The target is a BrnT family toxin from Pseudomonadota.

Target sequence: MRSSGFDWDAGNWPKCGKHGVSRQDIEALFDSVVTIVPAPERMRNEVRYIAVGANADQRNILVVFTFRQGGEGRAPLIRPISARYMREKERRYLEEEIARSQNR

Starting nanobody, numbered sequentially rather than by an antibody scheme: QVQLQESGGGLVQAGGSLRLSCTASGRTLEMYIVGWFRQAPGKEREFVATVVWDVGVTDYADSVKGRFTISRDNAKNTVYLQMNSLKPEDTAVYYCAALDIRYSVRREDFDYWGQGTQVTVSS

A model of the two together, with the target as the first chain:
Amino acid sequence: MRSSGFDWDAGNWPKCGKHGVSRQDIEALFDSVVTIVPAPERMRNEVRYIAVGANADQRNILVVFTFRQGGEGRAPLIRPISARYMREKERRYLEEEIARSQNR
Amino acid sequence: QVQLQESGGGLVQAGGSLRLSCTASGRTLEMYIVGWFRQAPGKEREFVATVVWDVGVTDYADSVKGRFTISRDNAKNTVYLQMNSLKPEDTAVYYCAALDIRYSVRREDFDYWGQGTQVTVSS
């Protein structure tokens, strides 16, 4: 899989950036130290993940994403769905998912 | 701490078919990207095909597209590589590999590897 490919279209941008996280910071997250957990099951019909890590300003950002098939034999694309600076609610969910993963 | 075991390799004539299997143990494959790489003598290991387990999206090397198909069976915790229209250039040791999405989505970060199975395509 070629990790540098992203799926951006009118369906997810500029909507994905509405909480102030830049497209550049979203993309850079996936080339940095990242933690990925499953997104809550309420996101039916599509498997989604949550990626968390620090941006260039050392603020933690959270990106909800999925994988989409690339065109004509291209590597699967990362499709960001939403992004925001991490709040306490998301931090708590992340900690619970990490703990659950470690107990499996 | 997923363990991977390949099977199904062997000798086959050019134009023939083989199906490789890779069974995972220790963990189920949720949150993994799973796939196949190969290494011919004197060459570097090269990507063949992958599937994102949870979503089912696939990727193929240009050299095998249209001839090879990767698939998965959740119940058996197994990934398959159906290889059709085999060529002598497909001769290699084929490795099953897994990438734990929890830590990376980059191809260079595949961390779990099987022992490999030899595929030899005679002319």

Every structure and outcome here is computed, and none rests on a binding measurement.

## Round 1

In the binder's CDR2, V57 rests against target R68, Q69 and P76, the backbone of T58 hydrogen-bonds to target Q69, and D59 lies on target A75 and P76. What does V57D/T58H/D59F do to this stretch?

Result: Computed binding goes down sharply, and the variant cannot be placed reliably on the target. Burying a charge where valine sat may be costly, though three simultaneous mutations leave the cause open.

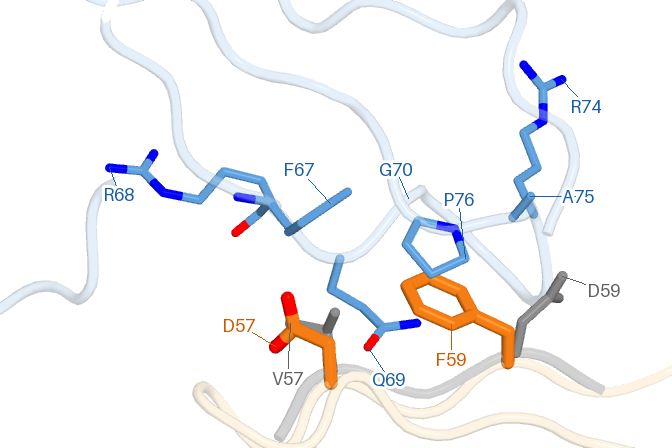
D59F and V57D near target Q69, A75 and P76, with the variant laid onto the earlier pose; old side chains are gray, new ones orange and target residues blue. The close-ups each come from a single predicted structure, whose polar contacts are dashed; a bond that most other predictions lack is treated as absent in the text.

## Round 2

Binder M31, in CDR1, nestles among target I36, V37, P38 and Y49. D59 meets target A75 and P76, while R107, in CDR3, presses against the like-charged target R2. How does M31I/D59Y/R107Y compare?

Result: It is a far poorer predicted binder. Y59 reaches target R2 and R74 as well, but I31 only grazes target P38, Y107 makes little contact, and binder D54 loses its hydrogen bond to target Y49. Branched isoleucine may lack methionine's reach.

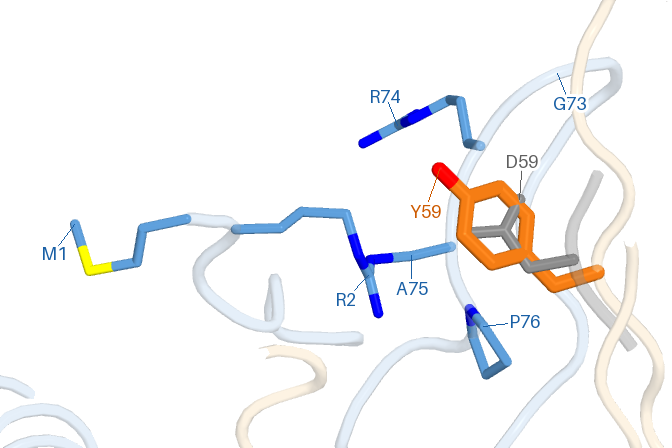
D59Y beside target R2, R74, A75 and P76.

## Round 3

M31Y/D59S puts a ring on the patch around target I36 and P38 and shortens the side chain over target A75 and P76. What follows?

Result: Predicted affinity is lower, and the pose shifts. Y31 touches target P38 and S101, while S59 merely brushes its loop. Binder R27 and E30 gain polar contacts with target R104, which apparently do not repay the lost contacts with target I36, V37 and Y49.

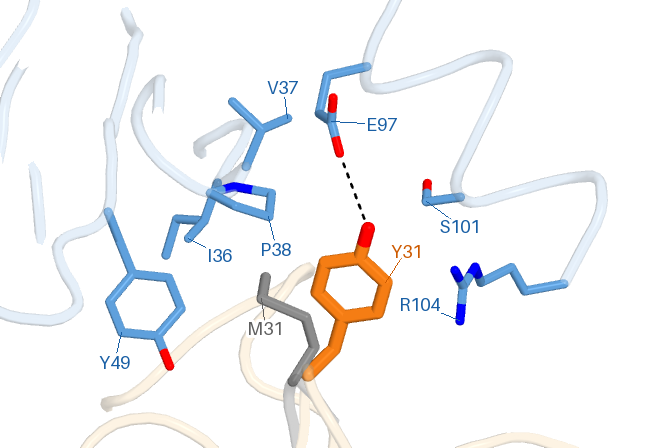
M31Y among target I36, V37, P38, Y49 and S101.

## Round 4

Binder V52 touches target F67, and V105 touches target F30 and F67. M31 covers the patch around target P38, and T58 bonds to target Q69. What happens with aromatics at all four, M31F/V52Y/T58W/V105Y?

Result: The modelled interaction gets much weaker, with no dependable pose. These sites may lack room for so many rings.

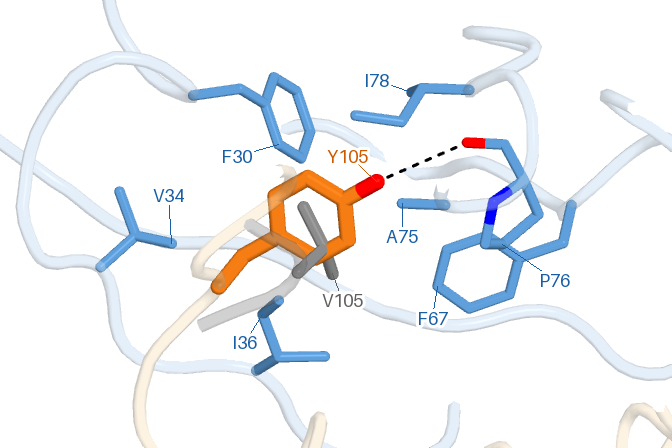
V105Y near target F30, F67 and I78.

## Round 5

Binder E30 has no lasting contact, R106 skims target F30 and D31, and M31 spans target I36 to P38 and Y49. Where does E30W/M31L/R106H lead?

Result: The variant is predicted to bind far more weakly. W30 finds target P38 and H106 bonds to the backbone of target F30, but L31 keeps only target P38 and Y49. Binder D54 lets go of target Y49, and I101 of target I36; these losses may outweigh the additions.

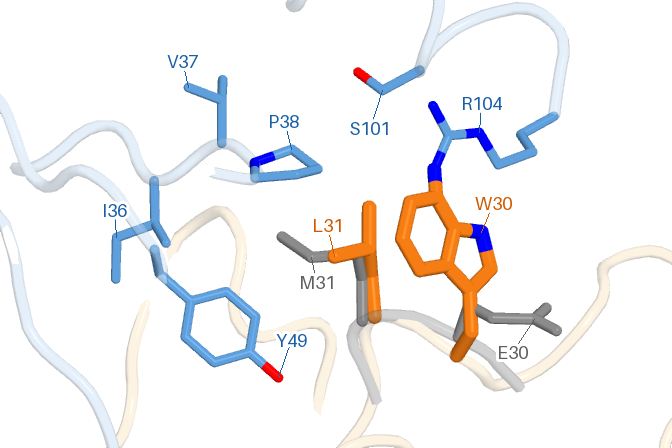
M31L and E30W near target I36, P38 and Y49.

## Round 6

Binder D54 hydrogen-bonds to target Y49, T58 to target Q69, and D59 sits over target A75 and P76. What if all three become more hydrophobic, in D54M/T58I/D59Y?

Result: Computed binding drops steeply, and no trustworthy pose emerges. Added hydrophobic bulk may suit these partly polar sites badly.

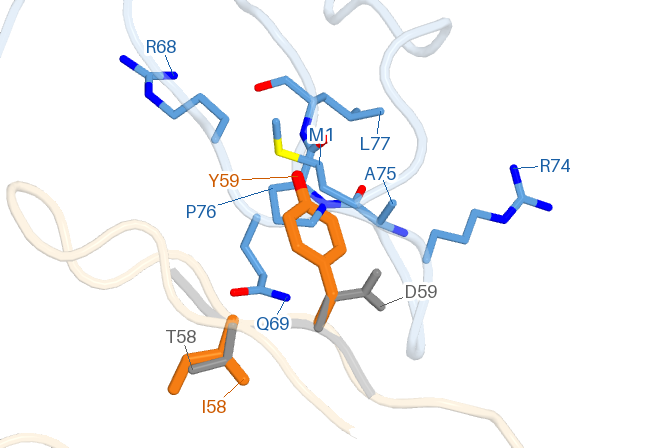
D59Y and T58I near target Q69, A75 and P76, with the variant laid onto the earlier pose.

## Round 7

Consider binder D54, bonded to target Y49, with V55 on target V47, T58 at target Q69 and R107 against target R2. What is the effect of D54G/V55T/T58H/R107L?

Result: Predicted affinity is higher, and this becomes the parent sequence. G54 gives up the hydrogen bond, but T55 touches both target V47 and Y49, H58 keeps the backbone bond, and L107 settles on target A75. Binder E30 gains a salt bridge to target R104, and D59 a bond to the backbone of target G70. Relief of the repulsion between arginines plausibly helps, although no mutation is isolated.

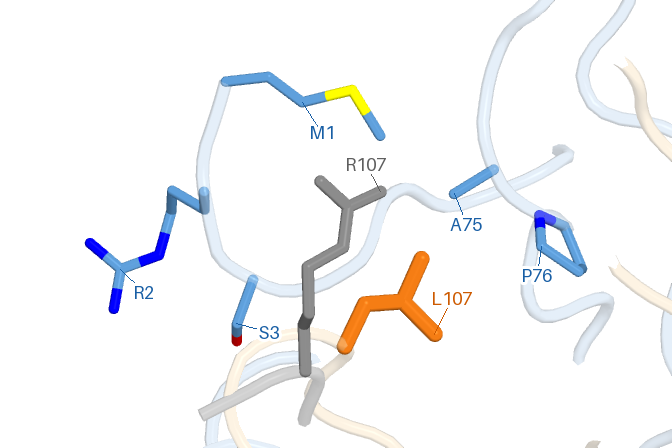
R107L beside target R2, A75 and P76.

## Round 8

Binder T50 lightly touches target P76, G54 target V47 and Y49, and Y103 target V34. D59 now engages target Q69, G70 and A75. How does T50I/G54Q/D59Y/Y103Q fare?

Result: The modelled interaction gets weaker, and the binder changes position. I50 and Y59 both reach target P76, with Y59 also on target F67, while the glutamines contribute little contact. Binder M31 leaves target I36, V37 and P38, a likely cost of the move.

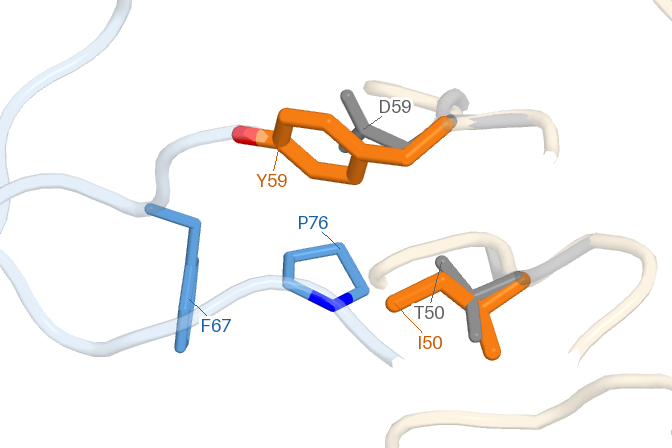
D59Y and T50I by target F67 and P76, with the old binder laid onto the new pose.

## Round 9

In CDR3, R106 just brushes target S3, F30 and D31, and L107 leans on target A75. Does R106S/L107I matter?

Result: Computed binding is essentially unchanged, and the parent sequence stays. I107 keeps the contact with target A75, S106 touches nothing steadily, and binder E30 loses its salt bridge. Neither that bridge nor the arginine at 106 seems essential.

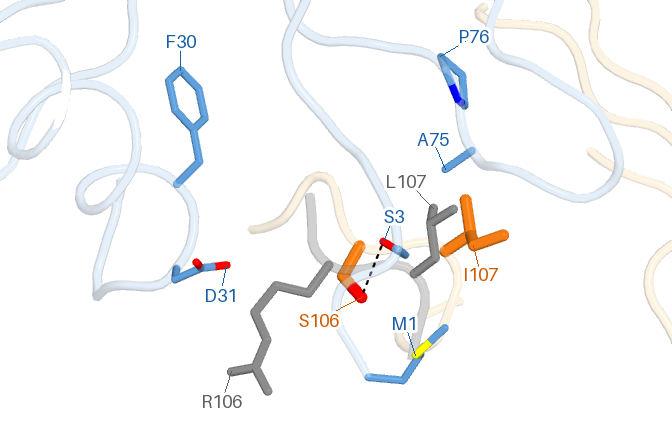
L107I and R106S near target F30, D31 and A75.

## Round 10

Binder I101 lies against target Y49 and F67. R102 pairs backbones with target I36 and hydrogen-bonds to target S101, while D59 and L107 both meet target A75. What comes of D59E/I101S/R102H/L107Y?

Result: Predicted affinity is much lower. E59 bonds to the backbones of target G70 and G71, and H102 preserves the backbone pairing, but S101 on the binder loses the aromatic contacts and Y107 has no steady partner. Extra hydrogen bonds apparently cannot replace that nonpolar packing.

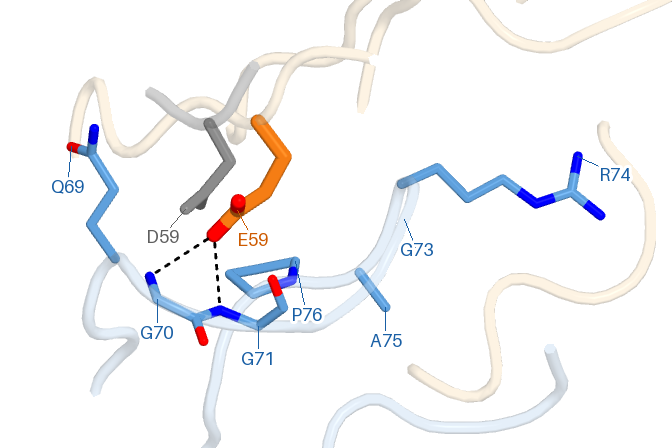
D59E along target G70, G71, R74 and P76.

## Round 11

Binder G54, Y103 and E108 make only glancing contact, the first with target V47 and Y49, the others with target V34 and S3 respectively. What does G54W/Y103M/E108N make of these margins?

Result: This is a much poorer predicted binder, without a credible pose. Tryptophan may crowd the site, or the loop may need glycine's flexibility.

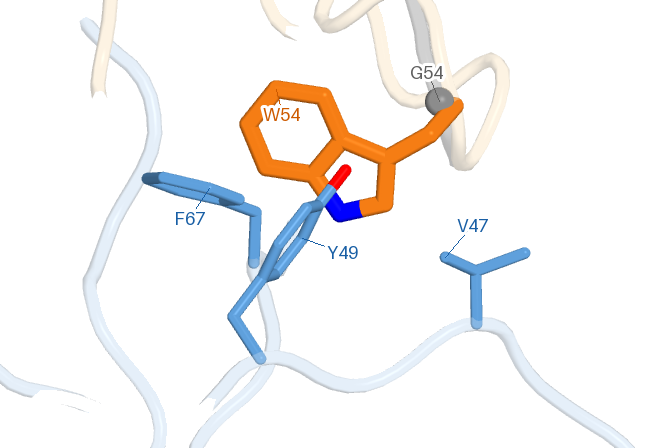
G54W near target V47, Y49 and F67, with the variant laid onto the earlier pose.

## Round 12

Binder M31 still covers target I36, V37, P38 and Y49, and L107 touches target A75. How does the interface respond to M31L/L107R?

Result: The modelled interaction holds about level, so the parent sequence is kept. L31 retains target P38 and Y49, and R107 makes no lasting contact. Binder V105 picks up target I36 and R106 target F6, perhaps compensating. Leucine at 31 is therefore unlikely to explain round 5 alone.

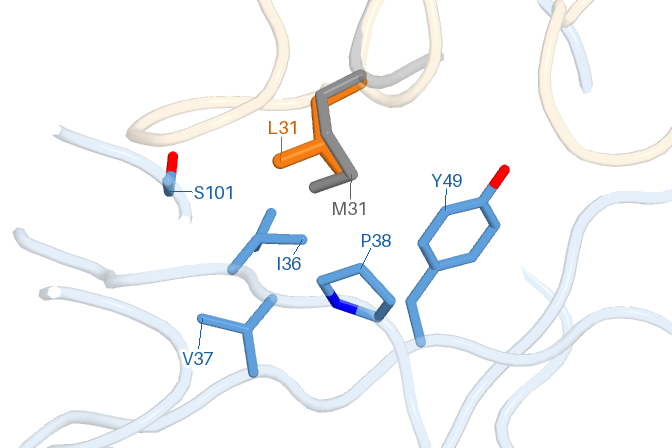
M31L beside target I36, V37, P38 and Y49.

## Round 13

D59Y/I101T/R102G/R106S alters the binder's contacts with target G70 and A75, with Y49 and F67, with I36 and S101, and, faintly, with F30 and D31. What would you expect?

Result: Computed binding falls a long way, and the pose is uncertain. R106S was tolerated in round 9, so suspicion falls on the others. Glycine at 102 could loosen the backbone that pairs with target I36.

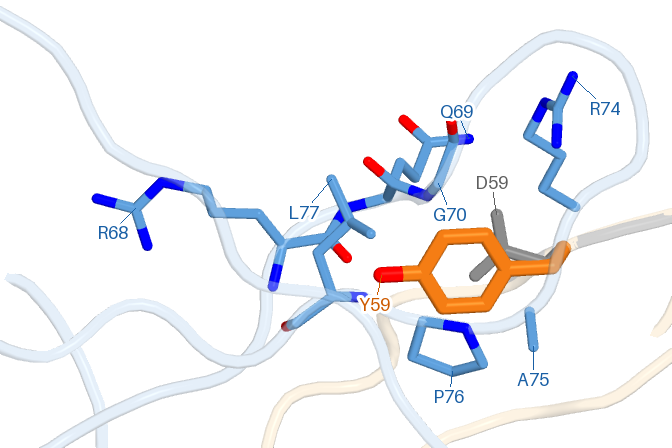
D59Y near target G70, A75 and P76, with the variant laid onto the earlier pose.

## Round 14

Binder V52 contacts target F67 and P76, V105 contacts target F30, F67 and I78, and Y103 grazes target V34. Each grows a little in V52I/Y103W/V105I. With what effect?

Result: The variant is predicted to bind more tightly and takes over as the parent sequence. I52 stays on target F67, and W103 remains peripheral. I105 touches target M1 and F67 and forms a backbone hydrogen bond with M1. Binder T55 reaches target F67, and H58 adds a bond to target Q69. Modest growth may fit here where round 4's rings did not, though the credit is shared.

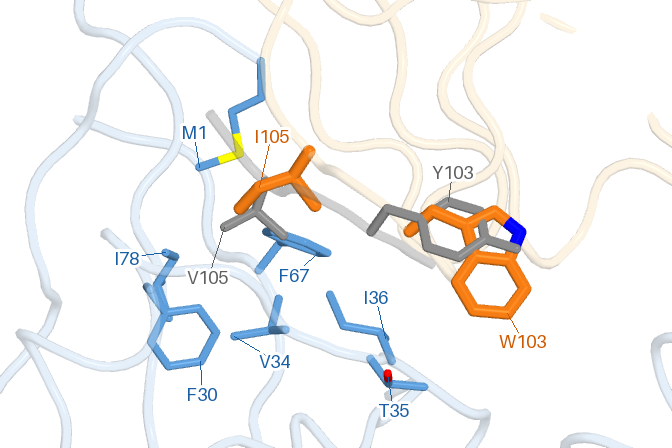
V105I and Y103W near target M1, V34, T35 and F67.

## Round 15

Binder D59 now forms a salt bridge with target R2, T55 rests on target Y49 and F67, and M31 holds its patch around target P38. What about M31V/T55V/D59Y?

Result: Predicted affinity is far lower, and no pose is convincing. Tyrosine cannot make the salt bridge, and valine is probably too short to stand in for methionine.

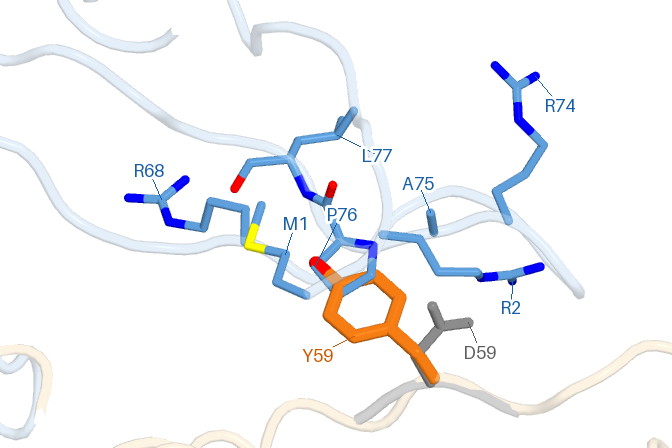
D59Y near target R2, A75 and P76, with the variant laid onto the earlier pose.

## Round 16

Binder R27 skims target S101 and R104, while R102 pairs with the backbone of target I36 and lies against target S101. What does replacing both arginines, R27I/R102Y, do?

Result: The modelled interaction weakens greatly, leaving no reliable placement. Tyrosine could in principle keep a backbone bond, so the earlier contacts do not explain the loss.

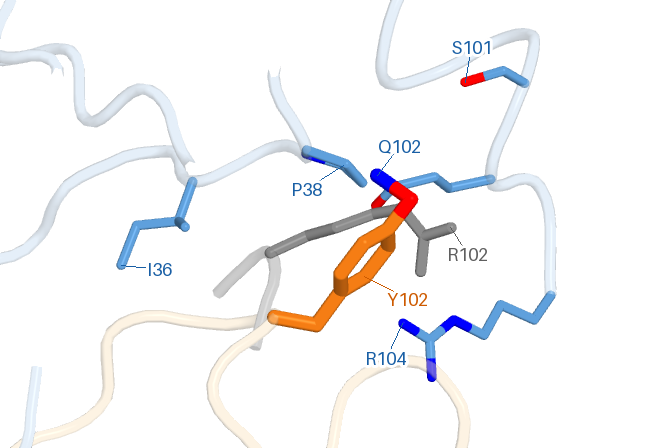
R102Y near target I36, S101 and R104.

## Round 17

Binder T55 sits against target Y49 and F67. L107 now bonds backbone to backbone with target M1 and nestles against M1 and R2. How does T55D/L107R play out?

Result: It is predicted to bind much more weakly, in a shifted pose. D55 moves to target V47, and R107 has no stable partner. A carboxylate probably suits the aromatic pair poorly. L107R passed in round 12, but the leucine had fewer contacts to lose then.

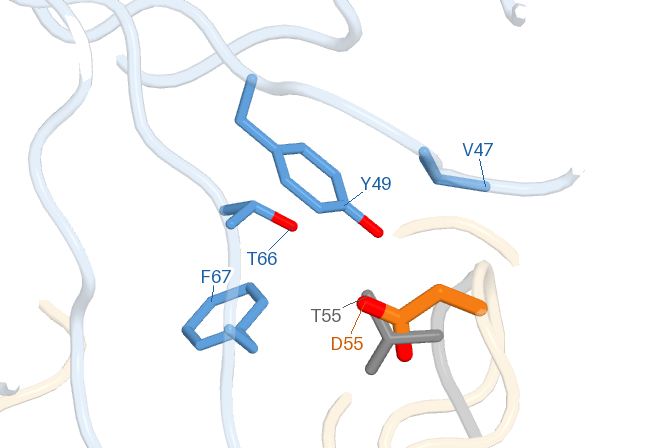
T55D near target V47, Y49 and F67.

## Round 18

Binder M31 and I101 both touch target Y49, while G54 brushes target V47 and Y49, and G56 target Q69. What is the verdict on M31R/G54K/G56L/I101H?

Result: Computed binding goes down heavily, with no well-defined pose. Charged and polar groups on a largely nonpolar surface are a plausible cause, as is losing both glycines.

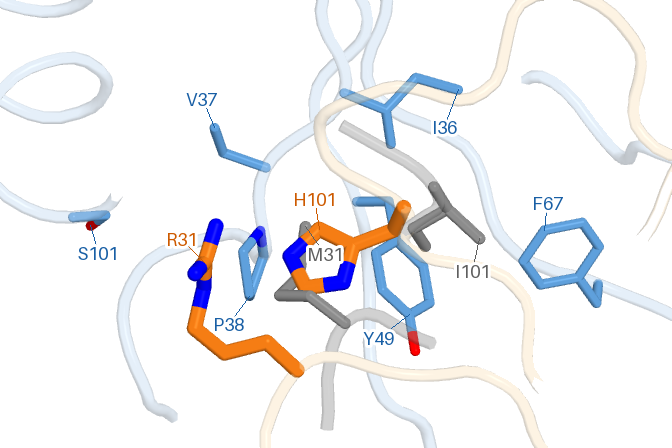
I101H and M31R near target I36, P38, Y49 and F67.

## Round 19

In CDR3, R106 and F110 each only graze target M1. Does R106K/F110V make a difference?

Result: This is a better predicted binder, and it becomes the parent sequence. K106 lightly touches target M1, F30 and D31, V110 has no steady contact, and binder I105 loses its packing against target M1 and F67. The contacts do not account for the gain.

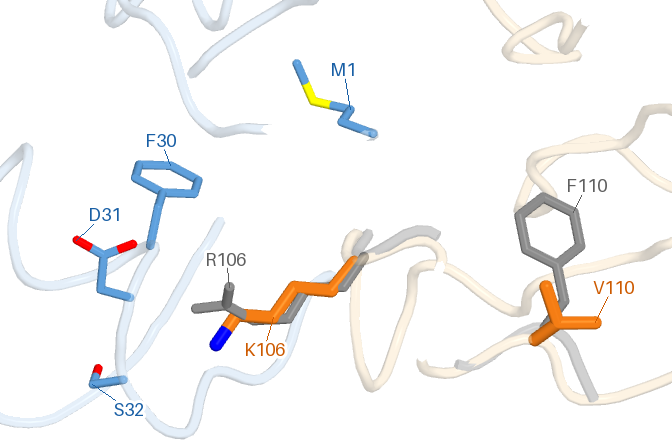
R106K and F110V near target M1, F30 and D31.

## What the predictions favor

The best design combines the mutations of rounds 7, 14 and 19. It has a confidently modelled interface and a far higher predicted affinity than the start.

Final sequence: QVQLQESGGGLVQAGGSLRLSCTASGRTLEMYIVGWFRQAPGKEREFVATVIWGTGVHDYADSVKGRFTISRDNAKNTVYLQMNSLKPEDTAVYYCAALDIRWSIKLEDVDYWGQGTQVTVSS

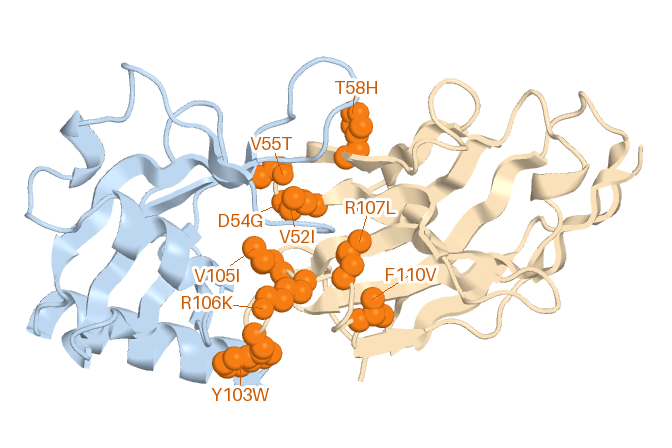
The final complex, with the target pale blue, the binder pale orange and side chains that differ from the start as orange spheres.

The predictions favor moderate, mostly nonpolar side chains at the center. Binder M31 spans target I36, V37, P38 and Y49, with leucine the only substitute seen without a loss. I52, T55, V57 and I101 cover target Y49 and F67 between them.

Around this center, binder H58 hydrogen-bonds to target Q69 and D59 pairs with target R2. In CDR3, R102 makes a backbone bond to target I36, and I105 and L107 do so to target M1, with the leucine also resting on target M1 and R2.

Since mutations always came in groups, the cautions are inferences. Avoid crowding the center with aromatics, putting charges at 31, 55 or 57, making 101 polar, or replacing G54 with something large. Keep D59 and R102, since every variant that changed either was a poorer predicted binder.